Side-chain substitutions in a nanobody against ribosomal protein bS6

A binder at this site on small ribosomal subunit protein bS6 from Synergistota faces a mixed chemical problem. Hydrophobic and aromatic side chains lie among charged ones on the target's strands, and a neighboring loop exposes polar backbone. Covering the greasy surface means also accommodating groups that are costly to remove from water. All structures and outcomes here are computed, and none has been tested experimentally.

Target sequence: MRPYEMLVLMSAELEDHKEEIEKIEEVLTGLEGEIVKTDAWGRKRLAYPIDKKTEGFYALFTFKLSPDQLGELNRVLGLRPNVYRQMVIRLDEK

Starting nanobody (VHH): QVQLQESGGGLVQAGGSLRLSCAASGNISSIFEYGWYRQAPGKEREFVAGIIRRFPYYADSVKGRFTISRDNAKNTVYLQMNSLKPEDTAVYYCAALTRDGLGEYWGQGTQVTVSS

Co-folded model of the target and the binder:
């Protein structure tokens, strides 16, 4: 297992962003990932609109996961309608 | 208060490469996101690439060809542009958005011209 950070941009229009965060955590644990930390960064103005929306909600996930599972993580999160973007970086490189 | 200064623009043949630089100064600790935008004559300004901390992201039209990066020691953001096309011809602007969402700062722009 390797250490990662994932920055997720989700809809600012969600009634309960905590619920969406928990569902993302369930995806991670369902892939046998180990969650180290979750930080809700909150609402931010978007650098450019997505579907005419000018705000989004950011959350940072710090976790350990097998590199073999990154493709499936990206696929599953890409199916979530309220997740606009996920960006994953590996922490132990350089 | 943030100041941004672009450099590295110029004339290049199609298929060529250029690297743009954006030097940031002032209250740079307040910046949440840096971005590159471009504006061709007669067109609206469009997003090219952005970077939040270490997380880069791109417009679809430049994915795989352009790379945004930053050098924190130099307070500089870069845009490496490869496989350039005439359609990439524009004035390229560096922008910074503050953490609180209240500040938006722009550089003066640098011209990129890609000849066929």
């Amino acid at each position: 297992m390797r250490p990662y950070e994932m920055l997720v941009l989700m809809s600012a229009e969600l009634e309960d962003h905590k619920e969406e965060i928990e569902k993302i955590e369930e995806v991670l644990t369902g892939l046998e990932g180990e969650i180290v930390k979750t930080d809700a960064w909150g609402r931010k103005r978007l650098a450019y609109p997505i579907d005419k929306k000018t705000e989004g909600f950011y959350a940072l996930f710090t976790f350990k996961l097998s590199p073999d599972q990154l493709g499936e993580l990206n696929r599953v999160l890409g199916l979530r309608p309220n997740v606009y973007r996920q960006m994953v970086i590996r922490l132990d490189e350089k | 208060q943030v100041q941004l200064q672009e450099s590295g623009g110029g004339l290049v043949q199609a298929g060529g490469s250029l690297r743009l630089s954006c030097a940031a100064s002032g209250n740079i600790s307040s910046i949440f996101e840096y971005g590159w935008y471009r504006q061709a004559p007669g067109k609206e300004r469009e997003f090219v690439a952005g970077i939040i901390r270490r997380f880069p992201y791109y417009a679809d039209s430049v994915k795989g060809r352009f790379t945004i990066s930053r050098d924190n020691a130099k307070n500089t953001v870069y845009l490496q542009m490869n496989s350039l096309k005439p359609e990439d011809t524009a004035v390229y602007y560096c922008a910074a958005l503050t953490r609180d969402g209240l500040g938006e700062y722009w550089g003066q722009g640098t011209q990129v011209t890609v000849s066929s």

Numbering is sequential along each chain and follows no antibody scheme. At the start, the binder's CDR2 lies against the target's strands, with binder residues Arg53 and Arg54 forming salt bridges to target Glu5. CDR1, CDR3 and the framework meet target Trp41, Tyr58 and the stretch from Lys44 to Tyr48. All substitutions are in the binder, and each design is built on and compared with the working design, the best one so far.

Design 1. P56T in CDR2 is predicted to be helpful. Like the proline, threonine only grazes target Met87, but elsewhere binder Tyr37 gains packing on target Tyr48, and binder Leu97 on target Leu46 and Ala47. Removing the proline ring may let the binder settle differently. P56T is carried forward.

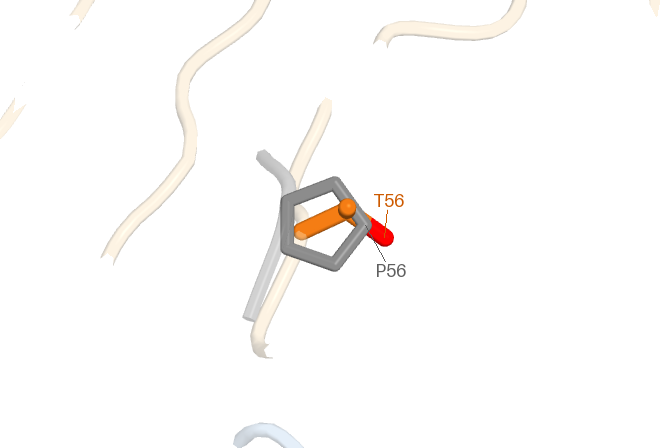
P56T is shown with the old side chain in gray and the new in orange; target residues, blue in these close-ups, are too distant to appear here. These views use one predicted model apiece and draw its polar contacts as dashes; a bond that most other predictions lack is treated as absent in the text.

Design 2. F32I in CDR1 with I52E in CDR2 is computed to be strongly unfavorable, and the binder can no longer be placed reliably. Phe32 had packed on target Trp41, Lys44 and Tyr58, and Ile52 on target Leu7 and Tyr58. Burying a carboxylate there is plausibly costly, but the lost aromatic ring may also matter.

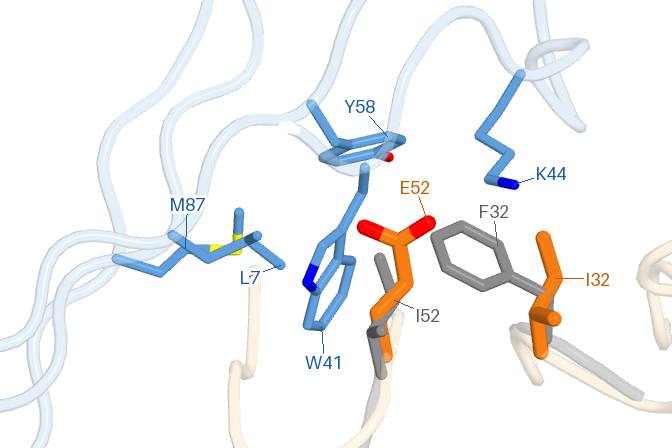
I52E and F32I, laid onto the earlier pose, appear with target Leu7, Trp41, Lys44, Tyr58 and Met87.

Design 3. Combining F55W in CDR2 with R99S in CDR3 is predicted to be harmful. Phe55 had covered target Glu5, Met6, Leu7, Leu60, Met87 and Ile89. Tryptophan trades Met6 for Trp41 and hydrogen-bonds to the Met87 backbone. Ser99 forms a backbone hydrogen bond to target Lys44, which Arg99 only brushed, while binder Arg53 loses its salt bridge. The indole may fit less well, although neither substitution is tested alone.

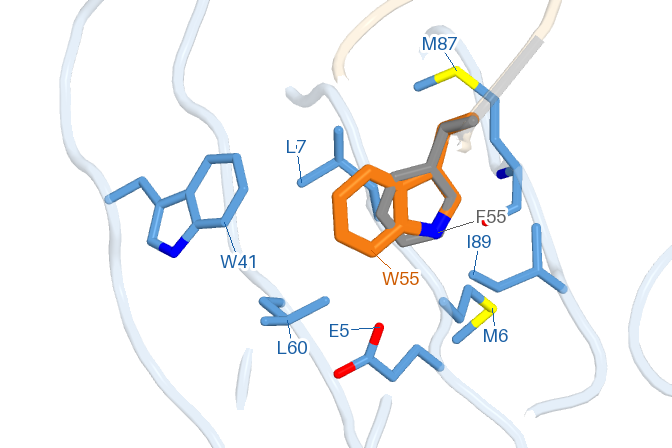
F55W is drawn with target Glu5, Met6, Leu7, Trp41, Leu60, Met87 and Ile89.

Design 4. The CDR2 pair I52F and Y57F is computed to be very unfavorable, leaving the pose uncertain. A ring may not fit where Ile52 met target Leu7 and Tyr58. Tyr57, which lay on target Arg85 and Met87, also loses its hydroxyl, so the cause is unresolved.

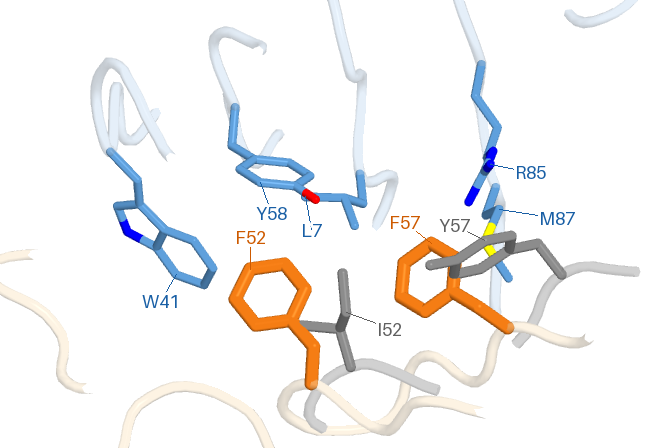
Y57F and I52F are shown with target Leu7, Trp41, Tyr58, Arg85 and Met87.

Design 5. On its own, F55I is predicted to be severely harmful. No dependable pose remains. Isoleucine is hydrophobic too, but its shorter, branched shape probably cannot cover the patch around target Leu7, Leu60, Met87 and Ile89 as the flat phenyl ring does.

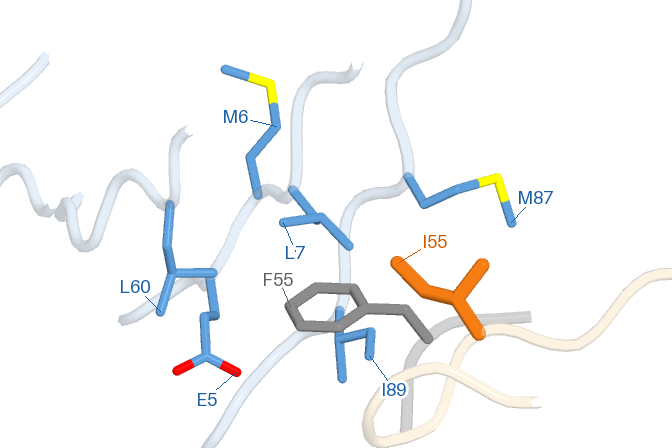
F55I appears with target Glu5, Met6, Leu7, Leu60, Met87 and Ile89.

Design 6. F32Y together with G103P in CDR3 is computed to be strongly favorable. Tyr32 keeps the packing on target Lys44, gives up Trp41 and Tyr58, and hydrogen-bonds to the backbone of target Arg45. Binder Ile52 now reaches Trp41 and binder Phe47 meets target Ala47, while the packing of binder Tyr37 and Leu97 diminishes. Neither Gly103 nor Pro103 makes steady contact. The new hydroxyl and a stiffer CDR3 could each contribute, and both substitutions are kept.

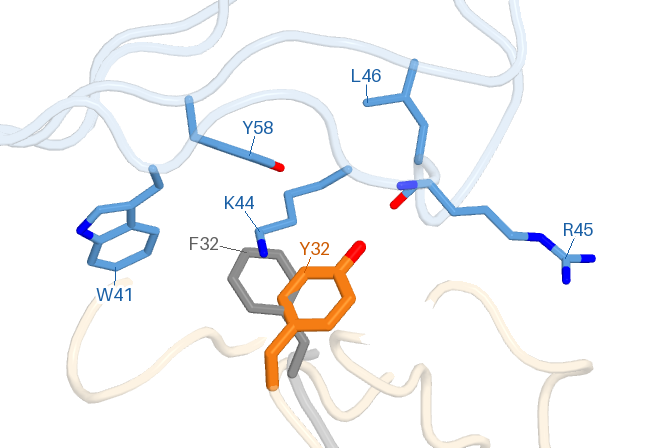
F32Y is drawn with target Trp41, Lys44, Arg45, Leu46 and Tyr58.

Design 7. F55V is predicted to be very harmful, with no reliable placement of the binder. Valine is smaller still than isoleucine and presumably leaves much of the patch between target Leu7 and Ile89 uncovered.

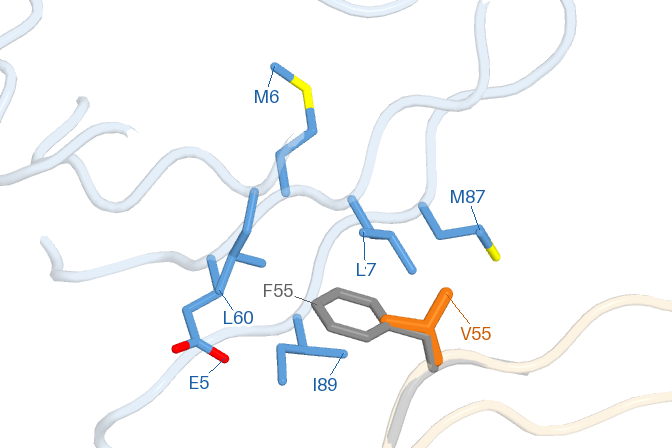
F55V, laid onto the earlier pose, is shown with target Glu5, Met6, Leu7, Leu60, Met87 and Ile89.

Design 8. L102T in CDR3 is computed to be unfavorable. Leu102 scarcely met target Arg45, whereas Thr102 hydrogen-bonds to it through its own backbone, and binder Glu104 gains packing there. These added contacts do not explain the decline.

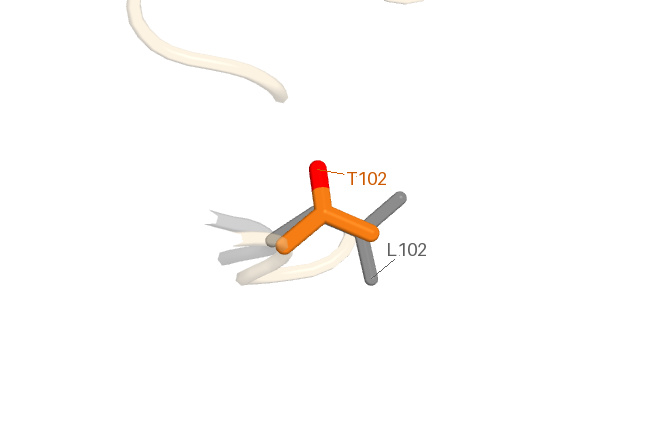
L102T is shown with no target residue near enough to draw.

Design 9. R54Y with E104Y is predicted to be markedly harmful. Arg54 had packed on target Ile89, but Tyr54 merely skims target Leu91. Tyr104 packs on target Ala47, replacing a faint contact with Arg45. Binder Phe55 loses target Met6 and binder Leu97 loses Ala47, suggesting a less well seated binder, for which either substitution could be responsible.

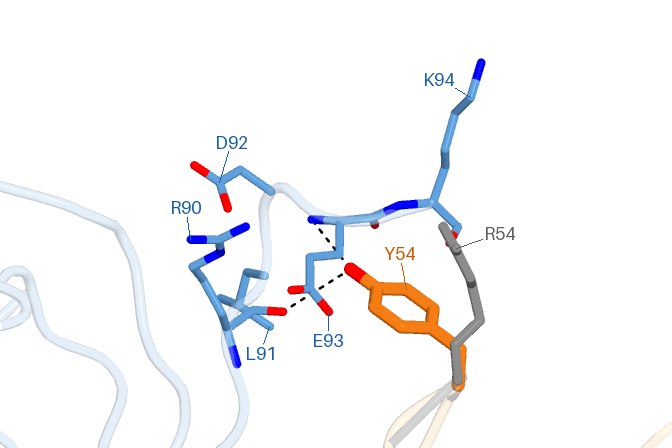
R54Y, with the old binder laid onto the new pose, appears beside target Arg90, Leu91, Asp92, Glu93 and Lys94.

Design 10. Pairing I52L with Y57R is computed to be highly unfavorable, and the pose becomes unreliable. Ile52 had packed on target Leu7, Trp41 and Tyr58, and Tyr57 on target Tyr48, Arg85 and Met87. The new arginine might repel Arg85, but this design cannot separate that effect from the leucine's.

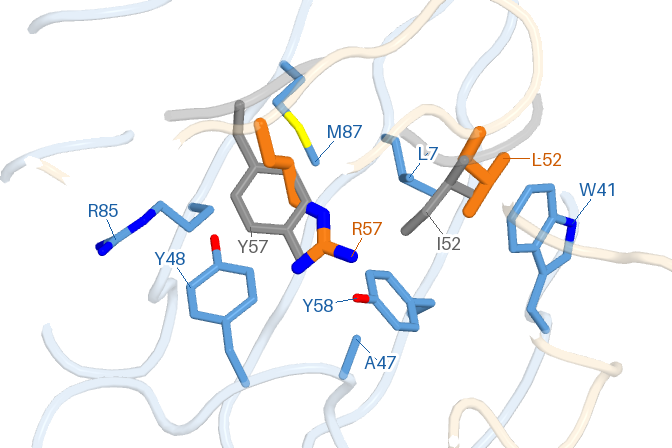
Y57R and I52L are drawn with target Leu7, Trp41, Ala47, Tyr48, Tyr58, Arg85 and Met87.

Design 11. I52L alone is predicted to be strongly harmful. Leucine retains target Leu7 and Trp41 but loses Tyr58. Binder Tyr32 also loses its hydrogen bond, and binder Tyr57 its packing on target Arg85. Because leucine and isoleucine are isomers, this position appears sensitive to shape. The substitution could account for much of the decline in design 10.

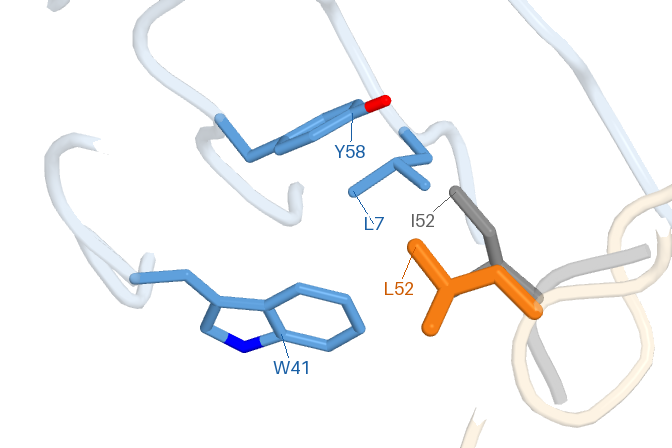
I52L appears with target Leu7, Trp41 and Tyr58.

Design 12. L102P and E104R together are computed to be favorable. Pro102, like the leucine, hardly touches target Arg45. Glu104 also only grazed Arg45, whereas Arg104 donates hydrogen bonds to the backbone of target Leu46 and Ala47. Binder Thr98 gains a backbone hydrogen bond to Arg45, and binder Leu97 leaves Ala47. Arginine suits exposed carbonyls and proline may steady CDR3, though their shares are unknown. Both join the working design.

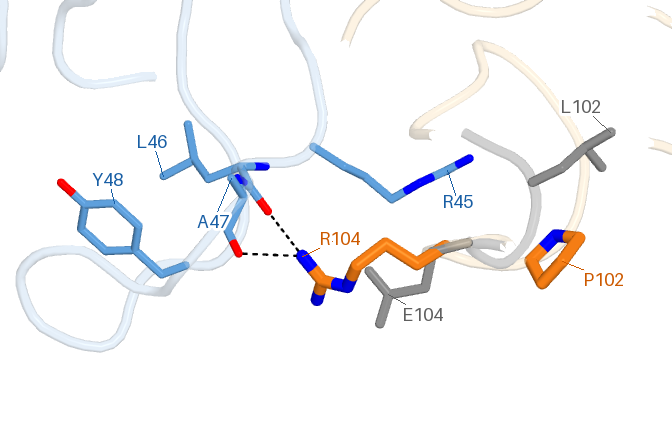
E104R and L102P are shown with target Arg45, Leu46, Ala47 and Tyr48.

Design 13. Y32W with Y57H is predicted to be harmful. Trp32 packs on target Lys44, Arg45 and Tyr58 but lacks the tyrosine's hydrogen bond to the Arg45 backbone. His57 keeps target Arg85 and Met87 using a smaller ring. Either the missing bond or the reduced ring could explain the result.

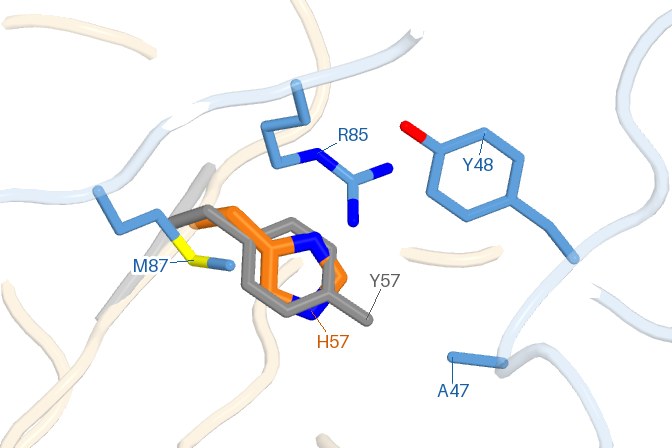
Y57H is drawn with target Ala47, Tyr48, Arg85 and Met87.

Design 14. The combination of Y57D and R99W is computed to be very unfavorable. Asp57 forms a salt bridge with target Arg85 and hydrogen-bonds to target Tyr48, packing on both, but gives up Met87. Trp99 only brushes target Lys44, where Arg99 brushed Lys44 and Arg45. The polar gains may not repay the lost aromatic packing, although the tryptophan could carry its own cost.

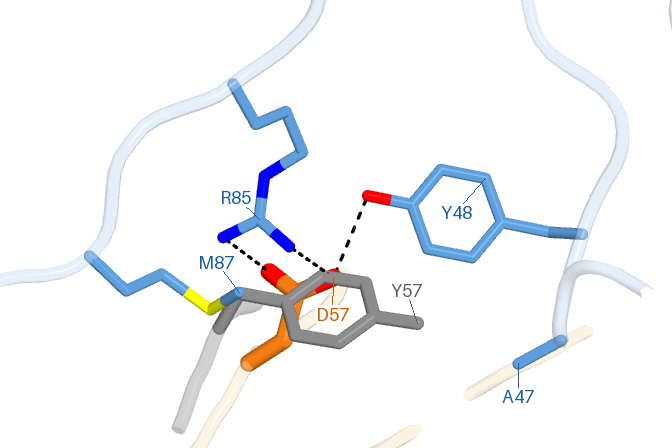
Y57D appears with target Ala47, Tyr48, Arg85 and Met87.

Design 15. R53M is predicted to be harmless, with essentially no change. Methionine loses the salt bridge to target Glu5 but preserves packing on target Trp41, and binder Phe55 gains target Val88. The charge therefore seems dispensable here. With no gain, the working design keeps Arg53.

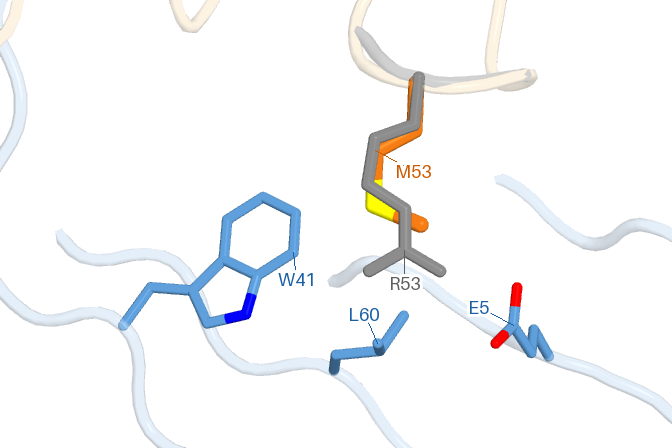
R53M is shown with target Glu5, Trp41 and Leu60.

Design 16. S29D in CDR1 with P103T is computed to be strongly unfavorable. Position 29 has no steady contact before or after, and Thr103 loses the proline's faint contact with target Arg45. Binder Thr98 loses its bond to Arg45, and binder Phe47 its packing on target Ala47. A looser CDR3 is a plausible cause, but an effect of the added charge cannot be excluded.

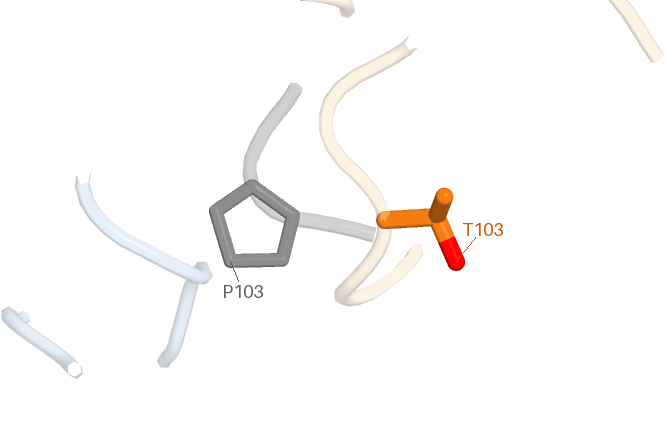
P103T, with the old binder laid onto the new pose, has no target residue close enough to draw.

Design 17. F55I with Y57M is predicted to be severely harmful, yielding no trustworthy pose. Both rings that met target Met87 are gone. F55I alone had a similar effect in design 5, so little can be inferred about the methionine.

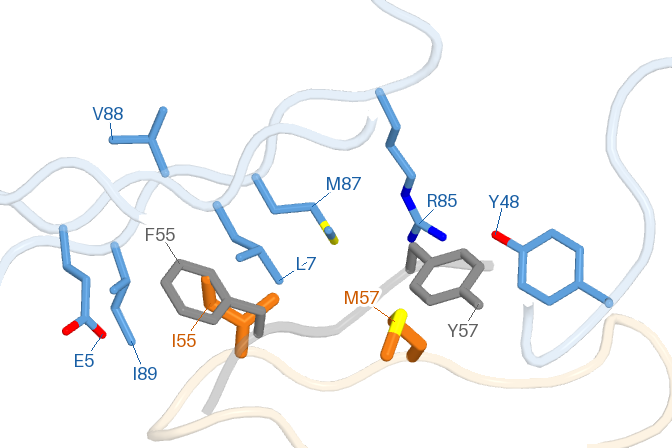
F55I and Y57M are drawn with target Glu5, Leu7, Tyr48, Arg85, Met87, Val88 and Ile89.

The best design overall is design 12, carrying F32Y, P56T, L102P, G103P and E104R. It is computed to be far more favorable than the start, and its interface is predicted with confidence.

Final sequence: QVQLQESGGGLVQAGGSLRLSCAASGNISSIYEYGWYRQAPGKEREFVAGIIRRFTYYADSVKGRFTISRDNAKNTVYLQMNSLKPEDTAVYYCAALTRDGPPRYWGQGTQVTVSS

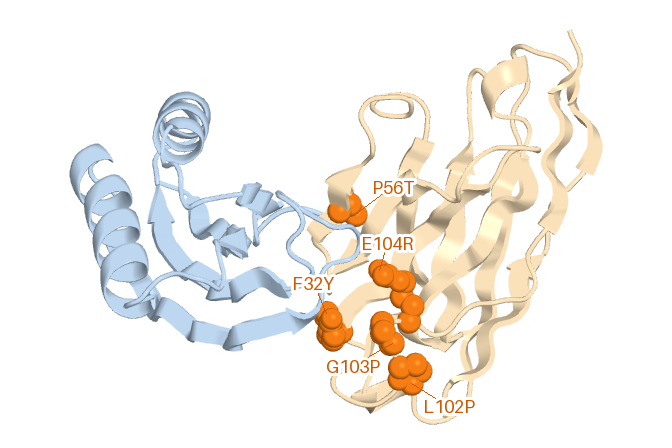
The final complex shows the target in pale blue, the binder in pale orange and the side chains that differ from the start as orange spheres.

On the target's strands, the predictions favor closely fitting nonpolar side chains: binder Phe55 over target Leu7, Leu60, Met87 and Ile89, and binder Ile52 against target Leu7, Trp41 and Tyr58. Smaller branched residues at 55 and even leucine at 52 are best avoided. Tyr57 on target Arg85 and Met87 and Arg54 on target Ile89 are worth retaining, though their replacements occur only in pairs. Position 53 accepts either arginine or methionine against target Trp41.

Along target Arg45 to Ala47, the predictions favor hydrogen bonds to the backbone from binder Tyr32, Tyr37 and Arg104, supported by Phe47 packing and the CDR3 backbone. Threonine at 56 and prolines at 102 and 103 belong to the favored design despite little direct contact, whereas designs with threonine at either CDR3 position fare worse. An added hydrogen bond or salt bridge does not ensure a predicted gain, particularly when it comes at the expense of well-fitted packing.